# Designing a minibinder for a Citrobacter DUF6979 family protein

The target is a DUF6979 family protein from Citrobacter.

Target sequence: MGNYEKAALLAHRIIVDNHKDPTDAWADAIFALSDSPAVRNKVCPKVTFIALAESGFLQGVDSRASTRKVGILWKRAQEAAQYILLNPDATHDELCESLGYWDRQGSFKLIMTLSKYGVLQQPA

Starting minibinder: SPPTAASFRRFEERLRAASPDEFRRLLQDDEIQRHIRAAEALVRAAEGDEDVYDEETDAALGFLGPVDLFLAQQ

Predicted starting complex, target first:
């Protein structure tokens, strides 16, 4: 399990247990897992996690009005989460083919890990 | 002329509508290749710096989607 998968699981616990907002929870989690500035600051997995947390896709985390611009990373996170919820056994290749792009940034693996550990849910 | 958010979106649409044979031909086009290089540079520059992630970078990442998918399927 890579750093971004571990960070997503830990950040989810931080939101639920310590009532932190998703951006702060992600920062706490990734800083605890890596000293690398490149790992700590990578945009795609960070925005993916925050998009899911703010959009109601994480169990025990209330949705909220987005604090971020709706762009391709935000849209991709929601589309991938919806697909994985409907197809929990989908492979990475099936997900990429179905969504029409190849994820090189670790965002799909992050979402698939959230689903595997029972964190991913349909927004209310 | 330099790539823009609008030109990335136009070429993304064209690539997504292309047959496999047309896609291969488009990938050999000089202007498509220029857009691929510019998109790679934009995404690389924005990696690790959310303040640099702007509309052009967002469009560039979208444009690279079908390109990367096609190449991964080769």

All structures and binding effects here are computed predictions that only experiments could confirm.

## The target's C96–W102 stretch

What happens with L69T, in the binder's fourth helix? Predicted affinity decreases sharply. In the starting design, L69 rests against the target's C96, E97, G100, Y101 and W102, whereas the mutant has no reliable binding pose. Threonine is shorter and more polar, so it probably cannot cover this partly aromatic patch.

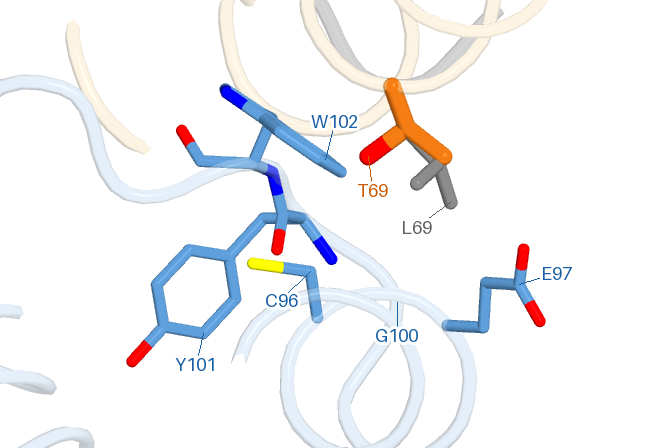
L69T overlaid on the earlier pose near target C96, E97, G100, Y101 and W102, with the old side chain gray, the new one orange and target residues blue. In every panel, a dashed line is a polar contact in that particular model; the discussion ignores those that don't recur across predictions.

How does the binder respond to R16N in helix 1 together with E40A in helix 3? This mutant ranks far lower and cannot be placed with confidence. R16 originally hydrogen-bonds to the target's G100 backbone, and E40 grazes the target's R104. Both replacements are shorter and uncharged, but their effects cannot be separated.

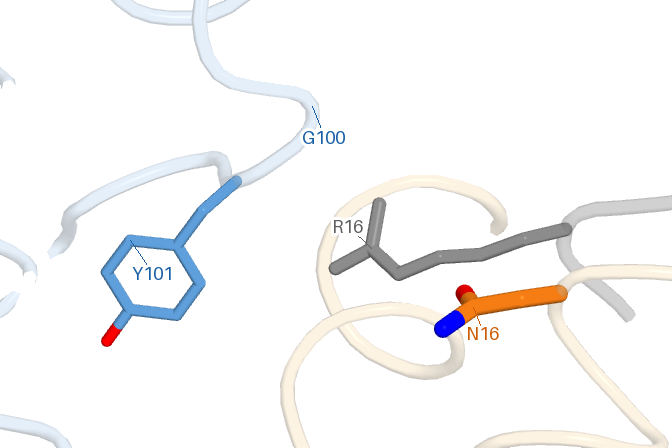
R16N near target G100 and Y101.

And A72D, in helix 4? It is expected to reduce affinity greatly. The binder's A72 lies against the target's W102, and with aspartate no dependable pose emerges. Pressing a carboxylate against a tryptophan ring likely costs it water without supplying a charged partner.

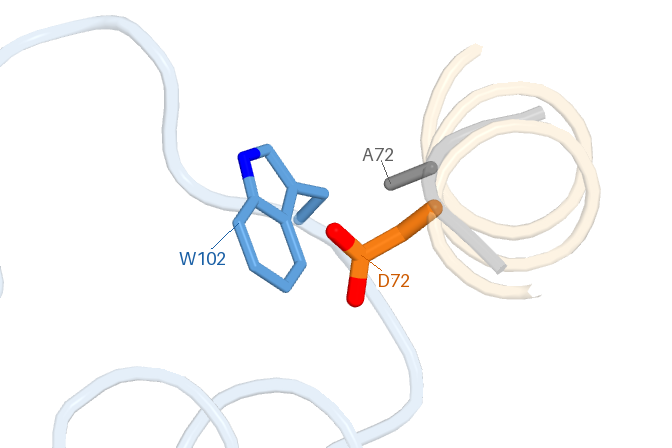
A72D overlaid on the earlier pose beside target W102.

## Helix 3 and its neighbors

What does G48E do in the binder's third helix? Predicted affinity increases, and this mutant becomes the working design. Glycine skims the target's N41, K42 and V43, while glutamate only brushes N41. Elsewhere, the binder's G65 gains a backbone hydrogen bond with target W102 and its D68 settles against that ring, though L69 leaves target E97. Glutamate may steady the helix or suit the nearby target lysines, but it forms no salt bridge.

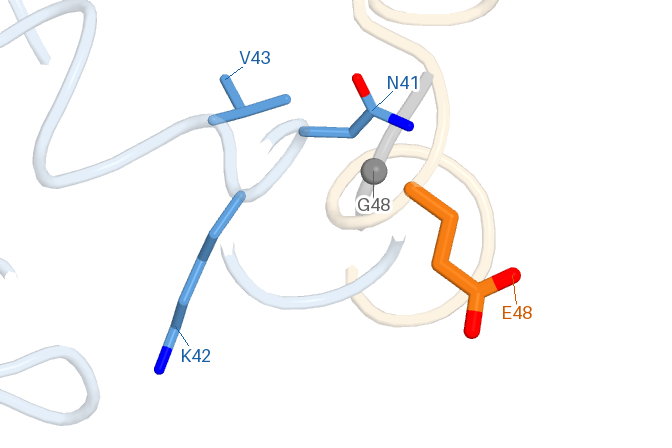
G48E near target N41, K42 and V43.

Suppose we now combine E48M with D68N in helix 4? Predicted binding is weaker, so E48 and D68 stay. Methionine packs against the target's A38. Asparagine still touches target W102, but exchanges the salt bridge to R104 for packing and a hydrogen bond. Packing also shifts elsewhere, with the binder's L61 leaving target I72. Losing either negative charge could matter on this basic surface.

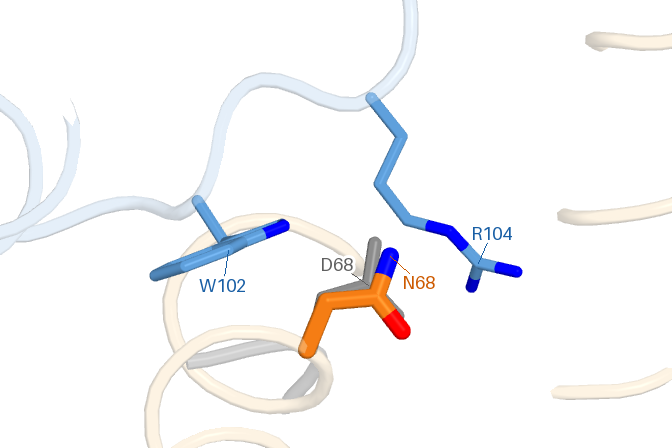
D68N with target W102 and R104.

What about E47A in helix 3, paired with L69V? The mutant ranks much lower and has no trustworthy pose. In the working design, E47 packs against the target's Q105 and shares a backbone hydrogen bond with V43, while L69 covers target C96, G100, Y101 and W102. Both swaps shorten a contacting side chain, so either could be responsible.

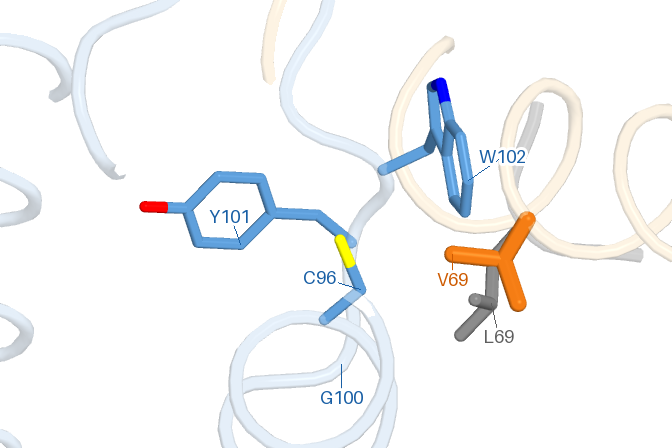
L69V overlaid on the earlier pose near target C96, G100, Y101 and W102.

Does reversing a charge in helix 3 with R44E matter? Predicted affinity is essentially unchanged, and the working design keeps R44. Neither side chain holds a lasting contact with the target. The binder's E47 gains hydrogen bonds to the backbone of target V43 and C44, without any clear benefit.

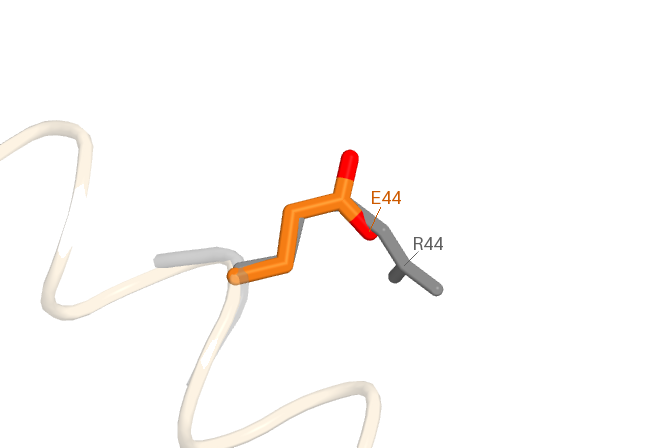
R44E, with no target residue close enough to draw.

## Around the target's G100 and R104

How does D49L, in the loop after helix 3, fare alongside L69M? Predicted affinity decreases steeply. D49 brushes the target's V43, but leucine there finds no stable contact. M69 retains the target neighbors of L69 and adds E97, yet the binder's G65 and D68 lose their contacts with W102. Flexible methionine may seat the helix differently, although the loop swap could also contribute.

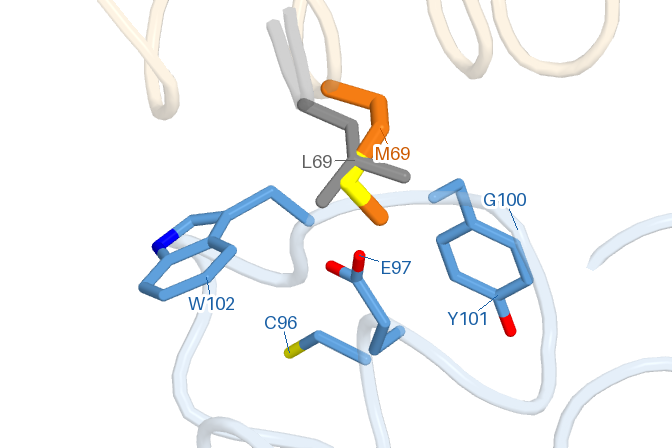
L69M, from the D49L mutant, near target C96, E97, G100, Y101 and W102.

What if L69M is paired with R16Q instead? The combination is expected to reduce affinity substantially, and its pose is uncertain. Glutamine is shorter than the arginine that reaches the target's G100 backbone, and methionine lacks leucine's branched shape. Since L69M is never tested alone, its share of the loss remains unknown.

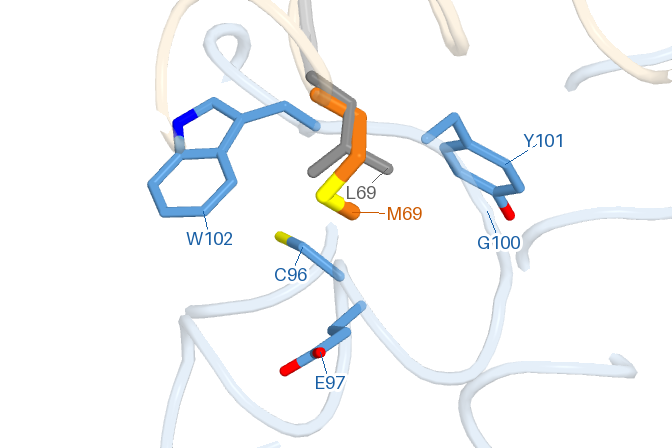
L69M, from the R16Q mutant, near target C96, E97, G100, Y101 and W102.

Where does L69F, on its own, leave us? Predicted binding is far weaker, with no convincing pose to replace leucine's fit against target C96, G100, Y101 and W102. Phenylalanine is hydrophobic too, but larger and flat. Taken with the other swaps here, this suggests that the site selects for shape as well as hydrophobicity.

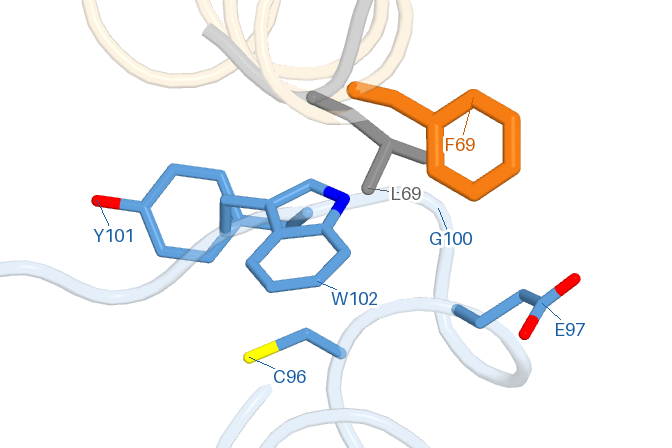
L69F near target C96, E97, G100, Y101 and W102.

What is the effect of R16M alone? The mutant ranks lower. Methionine removes a positive charge close to the target's R76 and still packs against G100, but it cannot make arginine's hydrogen bond to that backbone. The binder's Y53 also picks up target V43. The hydrogen bond seems to be worth more than relief from the repulsion, so R16 stays.

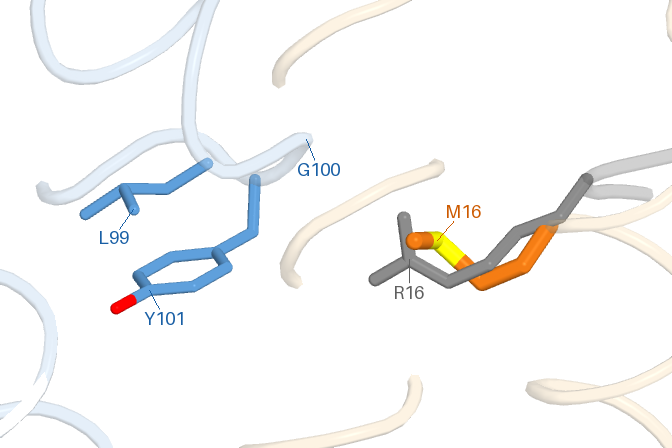
R16M near target L99, G100 and Y101.

How about L64K, in helix 4? Predicted affinity decreases greatly, and no reliable pose is found. The binder's L64 only grazes the target's R104, but lysine would bring a positive charge near that arginine. Repulsion is a plausible cause, as is poorer packing within the binder.

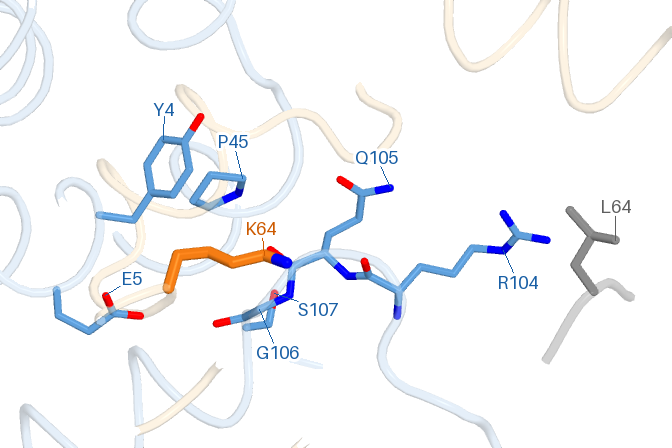
L64K overlaid on the earlier pose near target Y4, E5, P45, R104, Q105, G106 and S107.

## The edges of the interface

What follows from E56L, early in the binder's fourth helix? It is expected to enhance affinity, and it joins G48E in the working design. Neither residue at 56 keeps a contact with the target. The binder's E48 now packs against target A38, while G65 loses its hydrogen bond to W102 and L69 its packing on that ring. These contacts do not readily explain the gain.

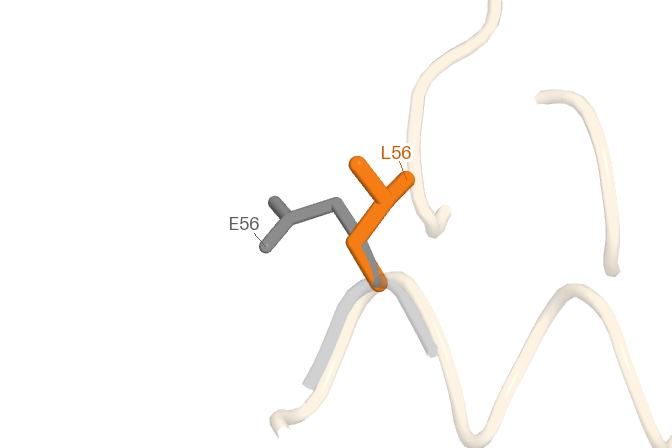
E56L, with no target residue near enough to show.

What does a charge reversal do at position 48, with E48K? Predicted binding is weaker, so glutamate remains. Lysine gives up the contact with target A38 and just skims V43. The binder's E47 gains contacts with target V43, C44 and Q105, but these do not compensate. A preference for negative charge near the target's K42 and K46 would fit all the swaps at this position.

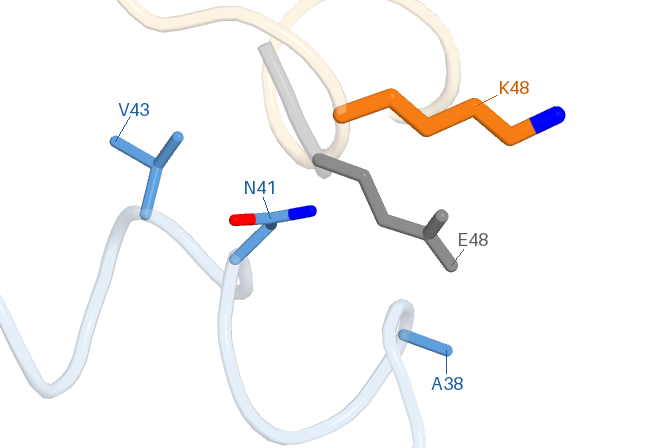
E48K near target A38, N41 and V43.

What if R44E is combined with V52G, in the loop between helices 3 and 4? Predicted affinity increases, and both swaps are carried forward. Neither position contacts the target steadily, before or after. The binder's E47 gains packing on target V43 and hydrogen bonds to the V43 and C44 backbone, while E48 leaves target A38 and L61 leaves target L73. Glycine may let the loop adjust, but V52G is never tested alone and R44E was neutral in an earlier design, so the credit belongs to the pair.

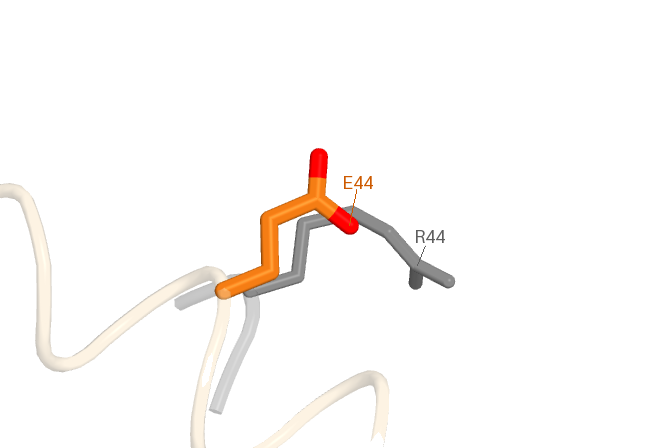
R44E, from the V52G mutant, with no target residue close enough to draw.

Does the length of the acid matter in E40D? The mutant ranks about the same, and E40 is kept. By now the binder's E40 forms a salt bridge with the target's R104, and aspartate preserves it. Either length appears able to reach the flexible arginine.

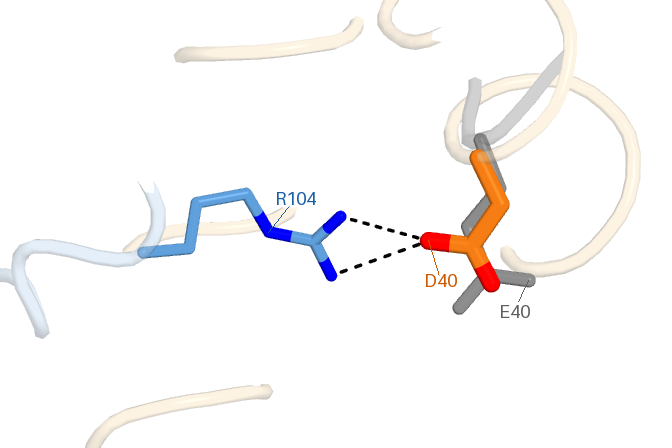
E40D with target R104.

## What the target asks of a binder

The best design carries R44E, G48E, V52G and E56L. It ranks far higher than the starting design, and its interface is predicted with confidence.

Final minibinder: SPPTAASFRRFEERLRAASPDEFRRLLQDDEIQRHIRAAEALVEAAEEDEDGYDELTDAALGFLGPVDLFLAQQ

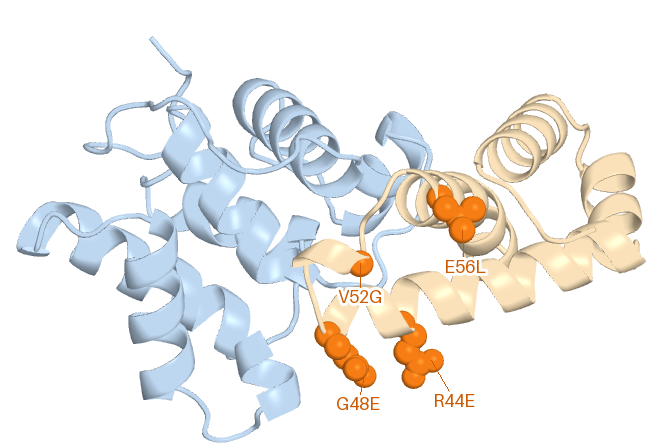
The final complex, with the target pale blue, the binder pale orange and side chains that differ from the start as orange spheres.

The predictions favor leucine at binder position 69, against target C96, G100, Y101 and W102, and small, nonpolar alanine at 72, against W102. Arginine is preferred at 16, where it hydrogen-bonds to the target's G100 backbone. The target's R104 pairs with the binder's D68 and with either acid at 40.

On the other side, the binder's E47 hydrogen-bonds to target V43, C44 and Q105, and glutamate is the favored residue tried at 48. Several untested binder positions also carry the modelled interface: E50 forms salt bridges with target K46 and R68, Y53 packs against V43 and L73, and D58 and L61 meet I72. Away from direct contact, the predictions favor L56 and the E44–G52 pair.

They argue against replacing L69, putting aspartate at 72, placing lysine at 48 or 64, or giving up the hydrogen bond from R16.